Designing a minibinder for an Arthrobacter YdhG-like protein

The target is a YdhG-like domain-containing protein from Arthrobacter.

Target sequence: MAENKTQPARTDPAAFLEGVPNASRRRDGQALLALMQEVTGAPPVVWGPSMVGFGRYSYRYASGREGNALAVGFSPRSSALVLYGLTVAPEAAGLLERLGPHRTSVACLYVSSLAKVDMGVLEELIRVGYTHMTTTDFTVPPA

Starting binder sequence: SFRKYLIQRNMQKIAVLLMQVMLPLSDNPKKADKIKAKYEKRLKKHGYGNIPVLKKIIAELQKILEKLHQ

Predicted structure:
């Protein structure tokens, strides 16, 4: 199977987060690093220039080749924290209703600050998201 | 209902595929955002309940990902 371009970077995740210029975003990123590592039990890995991921899931290209991607993670963006893998599990909808201020897209959860959200609900979102992303076979074609 | 189950399964696959687009384009976020916006807009326009459209989007995203890795 050919090597794909979605390989994790060698950047130290803690060092990456220390470099985030905005102090509030940096502290929130550091809090997410600790929380996601604790909940998932997976080592943090930087993906690309700005994504910190935990765990992996497998997927399949149309050709039949397989690859992998981070299971859950986050990116500290200038306007928001972007969180990945937390909106896919069936349990996520009810938890999102209780999270506090946020936006979602199909693939992403956006929060402006961790100070504004229920951290216990966020912990459960991470737990159900990680379990779903790591135990679901995404290589099976949809029905 | 079974139809709602199928919609949920197809939407979960689309969400995962869009996440997969973000990874190979992590060093080209403008291109990643363009692809993400295209398909999210198409979903909003055609409704999340149109299973044939969902399946077509899934197939297109799978081809995009394969091409990105060449």
């Amino acid at each position: 199977m050919a090597e794909n371009k979605t390989q994790p970077a060698r950047t130290d995740p803690a060092a990456f987060l220390e470099g985030v210029p905005n102090a509030s975003r940096r502290r929130d990123g550091q809090a997410l690093l600790a929380l996601m590592q604790e909940v998932t039990g997976a080592p943090p890995v930087v993906w690309g220039p700005s994504m910190v991921g935990f765990g992996r899931y497998s997927y399949r290209y149309a050709s039949g080749r397989e690859g992998n991607a981070l299971a859950v993670g986050f990116s500290p963006r200038s306007s928001a924290l972007v969180l990945y893998g937390l909106t896919v599990a069936p349990e996520a909808a009810g938890l999102l209703e209780r999270l506090g201020p946020h936006r979602t897209s199909v693939a992403c959860l956006y929060v402006s600050s961790l100070a504004k959200v229920d951290m216990g609900v966020l912990e459960e979102l991470i737990r159900v998201g990680y379990t779903h992303m790591t135990t679901t076979d995404f290589t099976v074609p949809p029905a | 209902s079974f139809r709602k189950y199928l919609i949920q399964r197809n939407m979960q696959k689309i969400a995962v595929l869009l996440m997969q687009v973000m990874l190979p384009l992590s060093d080209n976020p403008k291109k990643a955002d363009k692809i993400k916006a295209k398909y999210e807009k198409r979903l909003k326009k055609h409704g999340y309940g149109n299973i044939p459209v969902l399946k077509k989007i899934i197939a297109e995203l799978q081809k995009i990902l394969e091409k990105l890795h060449q």

All structures and binding effects here are a computer model's best guesses, and none is measured.

Problem: The first step changes helix 1 of the starting binder, our initial incumbent. How does Q20L affect the predicted favourability of binding?

Solution: It is essentially unaffected. Q20 lies against target Y57 and Y59 and hydrogen-bonds to Y57. Leucine gives up that bond, keeps the packing and reaches target A69, apparently an even trade. Q20 stays.

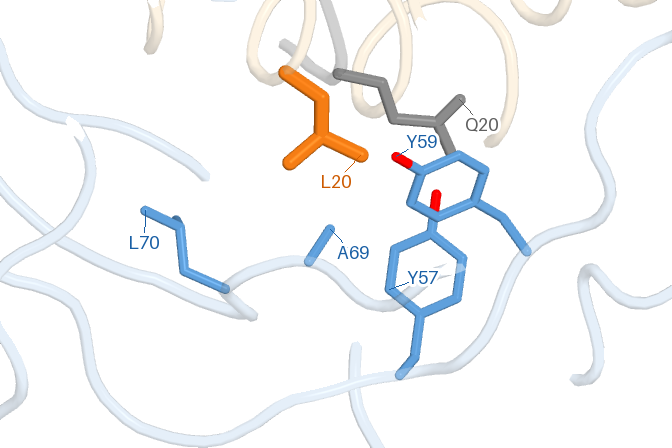
Q20L beside target Y57, Y59 and A69, with the old side chain gray, the new one orange and target residues blue. Here and below, any dashes link polar atoms that lie close in one sampled model; the text counts only contacts that most of the models share.

Problem: If the incumbent acquires Q8R in helix 1, which way does predicted binding move?

Solution: Probably nowhere. Glutamine and arginine both only graze target P90, so one long polar side chain seems as suitable as the other. Q8 stays.

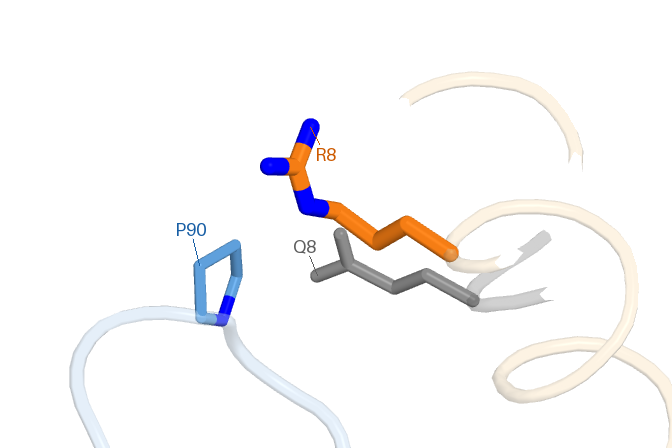
Q8R near target P90.

Problem: Would E66S, in helix 3, tighten or loosen the modelled grip?

Solution: Neither, likely. E66 rests on target Y61 and hydrogen-bonds to the A62–S63 loop, while the shorter serine makes no lasting contact. Those bonds may add little because water competes for them. The incumbent keeps E66.

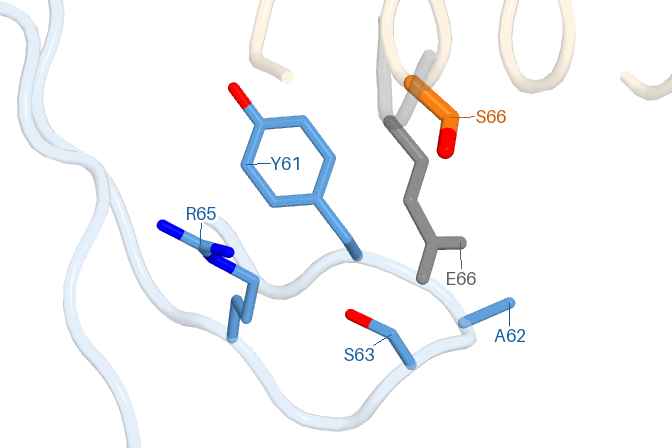
E66S beside target Y61, A62 and S63.

Problem: Might the H69K variant, altered in helix 3, be expected to bind more poorly?

Solution: No; binding should be similar. H69 touches target T6 and Y61, hydrogen-bonding to the latter. Lysine loses the bond but lies against target N4 and Y61, which appears to suffice. H69 stays.

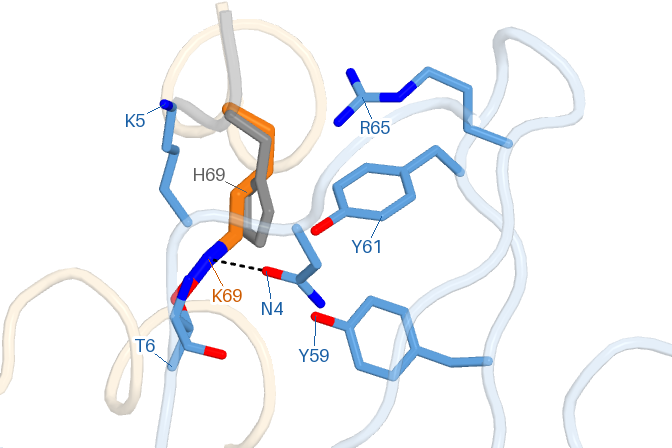
H69K among target N4, T6 and Y61.

Problem: Would K63R, also in helix 3, hurt how the binder sticks in the model?

Solution: No, likely no real effect. Lysine only brushes target A62, and arginine keeps the positive charge without a steady contact. The substitution is not adopted.

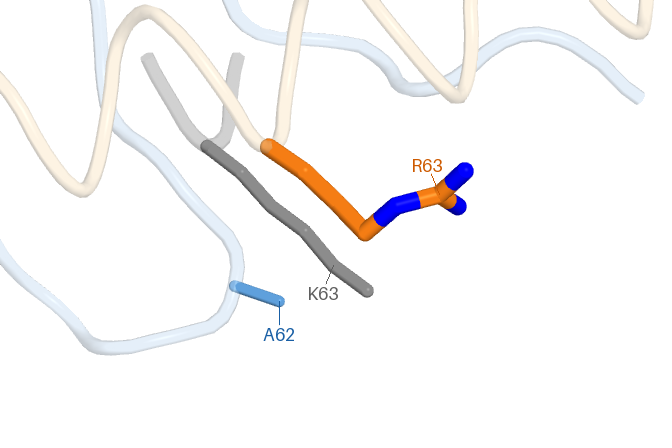
K63R near target A62.

Problem: What does Q8M, in helix 1, do to the computed favourability of binding?

Solution: It goes down, and the model can no longer place the binder reliably. The faint contact between Q8 and target P90 does not explain this. Since arginine is tolerated, the position may prefer a polar residue. Q8 stays.

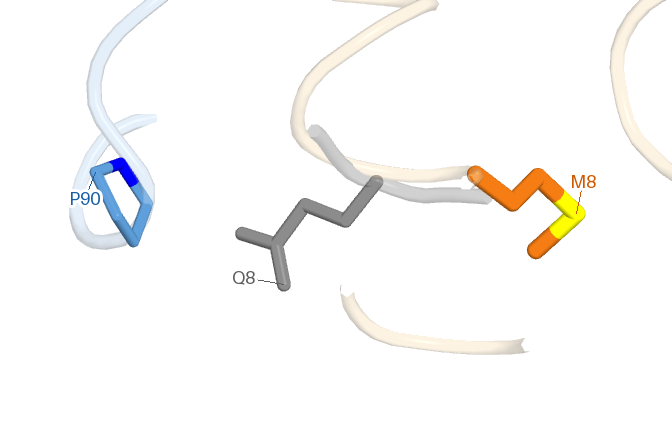
Q8M near target P90, with the variant overlaid on the incumbent's pose.

Problem: Suppose the incumbent gains S26V, in the loop after helix 1. Where does predicted binding go?

Solution: Downward, most likely, and the binding mode becomes uncertain. S26 skims target W47, G48, P49 and M51. Branched valine may crowd this spot or distort the binder's loop. Serine stays.

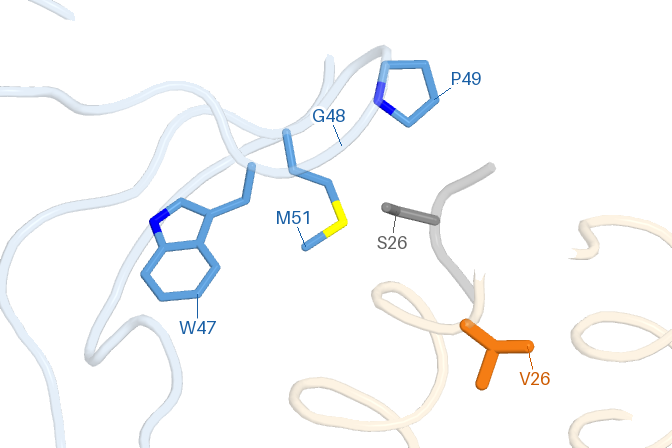
S26V, overlaid on the incumbent's pose, beside target W47, G48, P49 and M51.

Problem: Is L43S, in helix 2, predicted to tighten or loosen the grip?

Solution: Loosen it, leaving no dependable model of the complex. L43 hardly reaches target V106, so the cost may lie within the binder, where small, polar serine could weaken the helix or its packing. L43 stays.

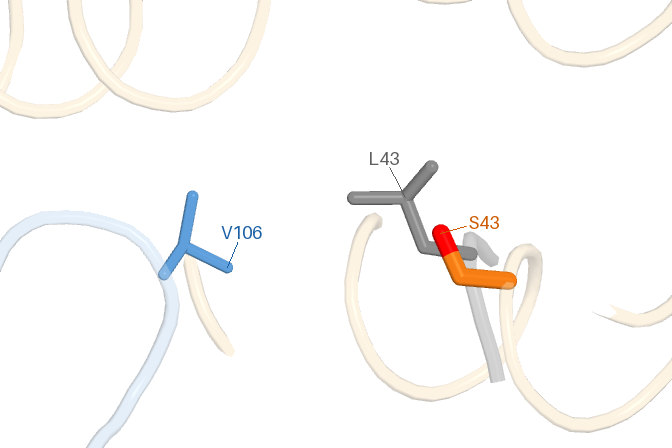
L43S near target V106.

Problem: Should we expect poorer binding from L6M, in helix 1?

Solution: No; it should be about the same. Leucine grazes target A143, and methionine, similarly hydrophobic, holds no contact. Little changes at the interface, and L6 stays.

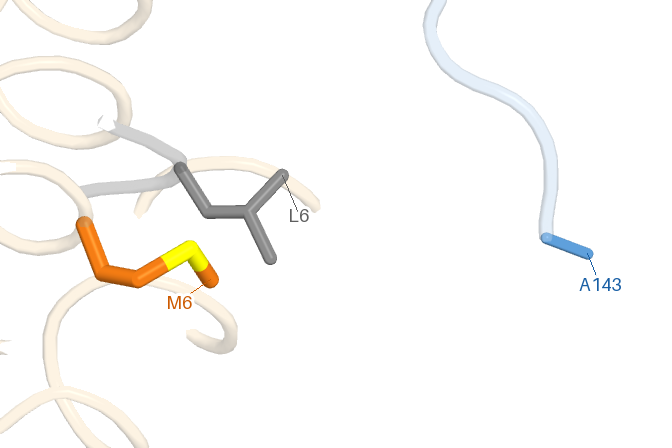
L6M near target A143.

Problem: Would K36M, in helix 2, hurt predicted binding?

Solution: No, it should help. Lysine hydrogen-bonds to target Y110, whereas methionine settles against target S105. An uncharged side chain plausibly suits the largely nonpolar S105–C108 loop, as it sheds water more cheaply. This variant becomes the incumbent.

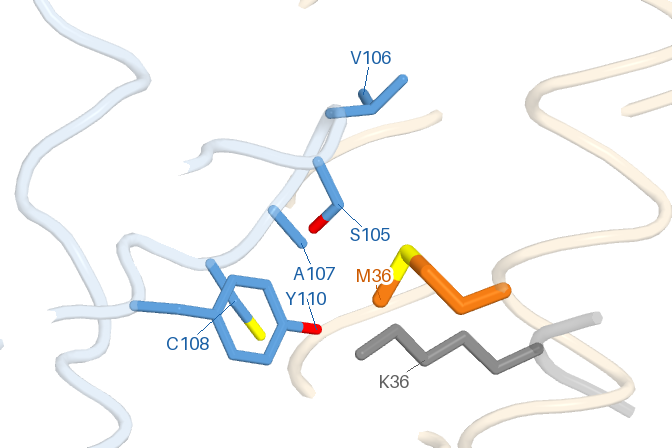
K36M beside target S105, A107 and Y110.

Problem: How does the modelled favourability of binding respond to L23K, in helix 1?

Solution: It falls sharply, and no trustworthy bound arrangement emerges. L23 nestles among target T6, W47, M51, A69 and L70. Lysine would presumably bury a charge in this mostly hydrophobic pocket. L23 stays.

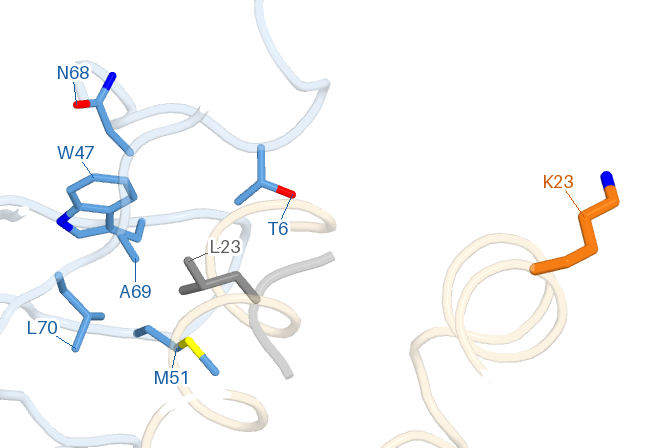
L23K, overlaid on the incumbent's pose, among target T6, W47, M51, A69 and L70.

Problem: If the incumbent takes on Q12E, in helix 1, which direction does computed binding move?

Solution: Upward, most likely. Glutamine packs against target V88. Glutamate keeps that contact, adds target F138 and hydrogen-bonds to target H132. A carboxylate is a natural partner for histidine, which may contribute. E12 joins M36 in the incumbent.

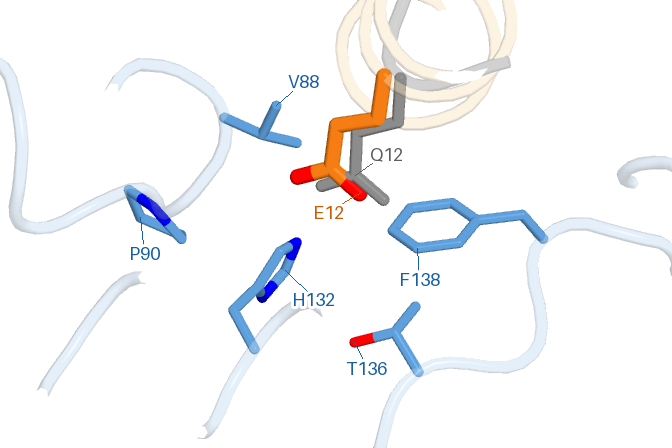
Q12E beside target V88, H132 and F138.

Problem: Would E12R, at the same position, tighten or loosen the predicted hold?

Solution: Neither, likely. Arginine loses target H132 and F138 and only brushes V88. Elsewhere contacts come and go, with binder M22 gaining target Y84 and binder V16 losing target Y57. The H132 bond therefore seems dispensable, and either charge may suit this position. E12 stays.

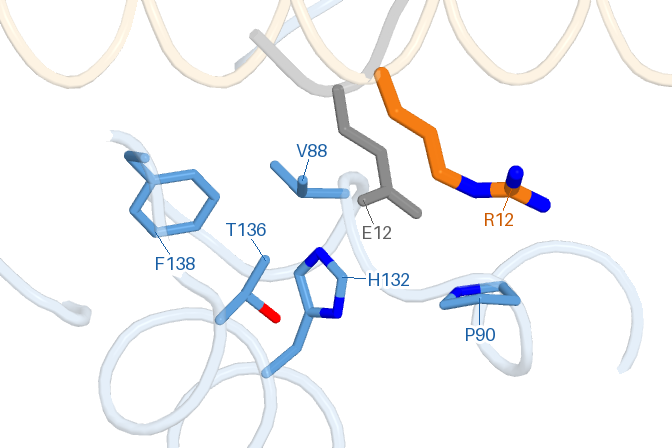
E12R beside target V88, H132 and F138.

Problem: Might M19L, in helix 1, be expected to weaken binding?

Solution: No; binding should be similar. Methionine sits against target Y84, G85 and M133, while leucine keeps Y84 and trades the others for A107. The patch appears to accept either hydrophobic shape. M19 stays.

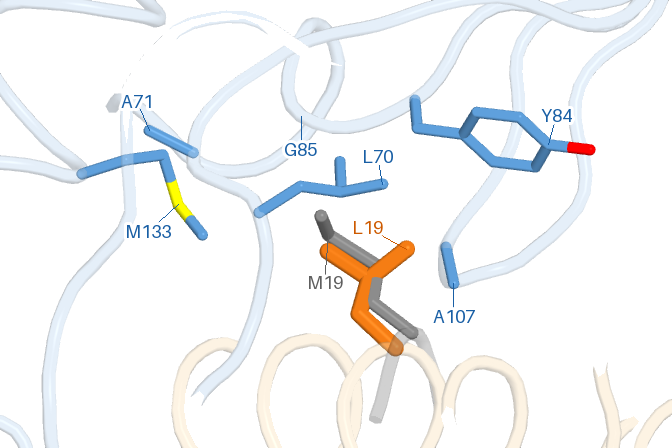
M19L among target Y84, G85, A107 and M133.

Problem: Would L54Q, in helix 3, hurt how the binder sticks in the model?

Solution: No, it should help. Neither residue steadily touches the target, so direct contacts offer no explanation. Elsewhere, binder E66 gains a hydrogen bond to target S63 and binder K13 loses one to the backbone of target F138. Glutamine may simply suit the binder's own structure better. Q54 enters the incumbent.

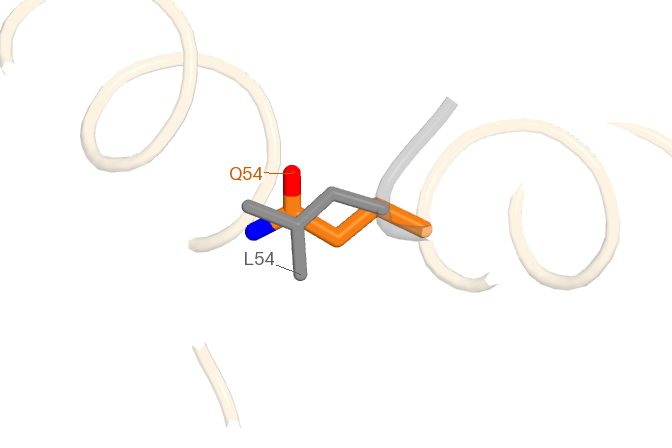
L54Q, with no target residue close enough to be drawn.

Problem: How is the predicted favourability of binding affected by L23Q, in helix 1?

Solution: It goes down. Glutamine keeps leucine's contacts with target W47, M51 and L70, loses A69, and hydrogen-bonds to the backbone of N68 and L70. Those bonds apparently cannot repay the burial of a polar group. Together with L23K, this suggests the pocket needs a hydrophobic residue. L23 stays.

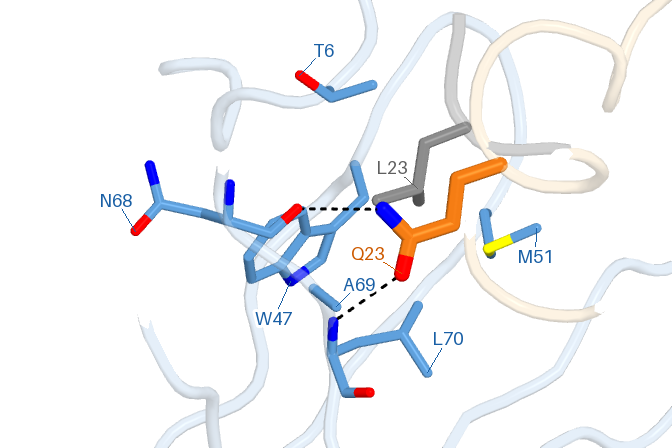
L23Q among target W47, M51, N68, A69 and L70.

Problem: Imagine the incumbent with P24V, in helix 1. Which way does modelled binding shift?

Solution: Upward, most likely. Proline has no stable target contact in the incumbent, whereas valine packs against target T6, and binder Q62 now reaches target V140. Valine also supplies the backbone NH that proline lacks, possibly steadying the helix. V24 is carried forward.

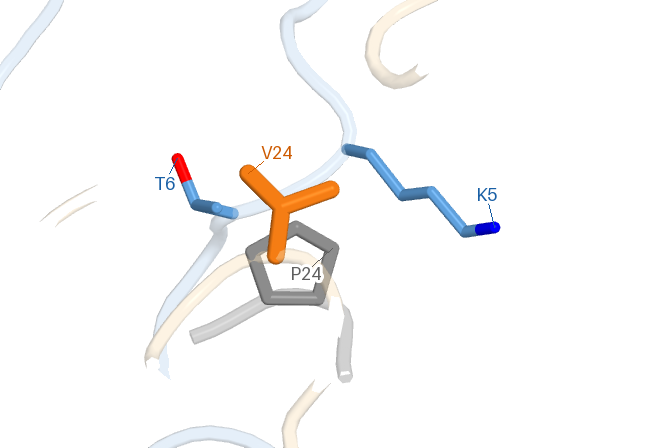
P24V beside target K5 and T6.

Problem: Is E12F, in helix 1, expected to tighten or loosen the grip?

Solution: Loosen it. Glutamate touches target V88 and hydrogen-bonds to H132. Phenylalanine spreads across target V88, H132, M133, T136 and F138, without that bond. Because arginine also lacks the bond and is tolerated, the ring's bulk or hydrophobicity is the likelier cause. E12 stays.

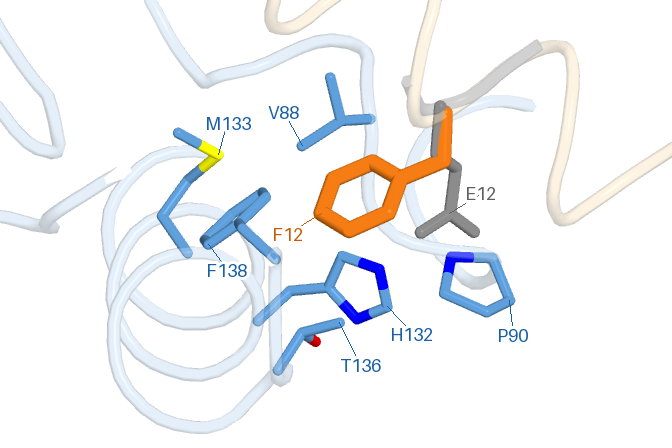
E12F among target V88, H132, M133, T136 and F138.

The best design overall carries Q12E, P24V, K36M and L54Q. It is predicted to bind far better than the start, with a confidently modelled interface.

Final binder sequence: SFRKYLIQRNMEKIAVLLMQVMLVLSDNPKKADKIMAKYEKRLKKHGYGNIPVQKKIIAELQKILEKLHQ

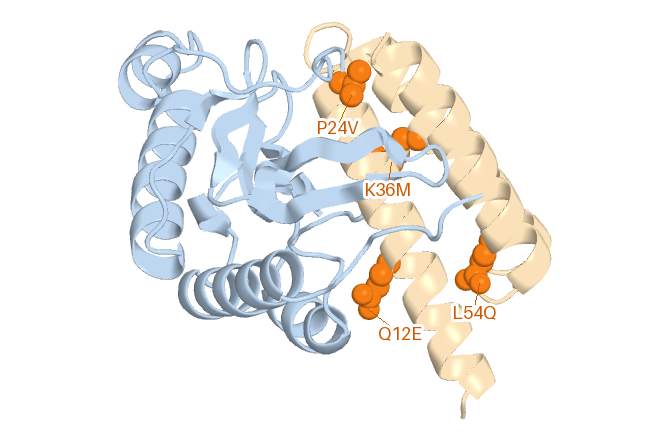
The final complex, with the target pale blue, the binder pale orange and side chains that differ from the start as orange spheres.

The predictions favour a hydrophobic face on binder helix 1. Position 23 wants a nonpolar side chain such as leucine against target W47, M51 and A69. Position 19 takes methionine or leucine against target Y84, and valine at 24 meets target T6. Though never varied, binder M11, A15 and L18 surround target V106, and binder V16 contacts target Y57, M133 and F138.

Around that core, the predictions favour a charged residue at binder position 12, methionine over lysine at 36, glutamine over leucine at 54, and a polar residue at 8. Binder positions 20, 66 and 69, near target Y59 and Y61, can each give up hydrogen bonding at little predicted cost.

The model argues against lysine or glutamine at binder position 23, phenylalanine at 12, methionine at 8, valine at 26 and serine at 43. Extra contacts alone do not promise better predicted binding, and even residues that scarcely meet the target can matter.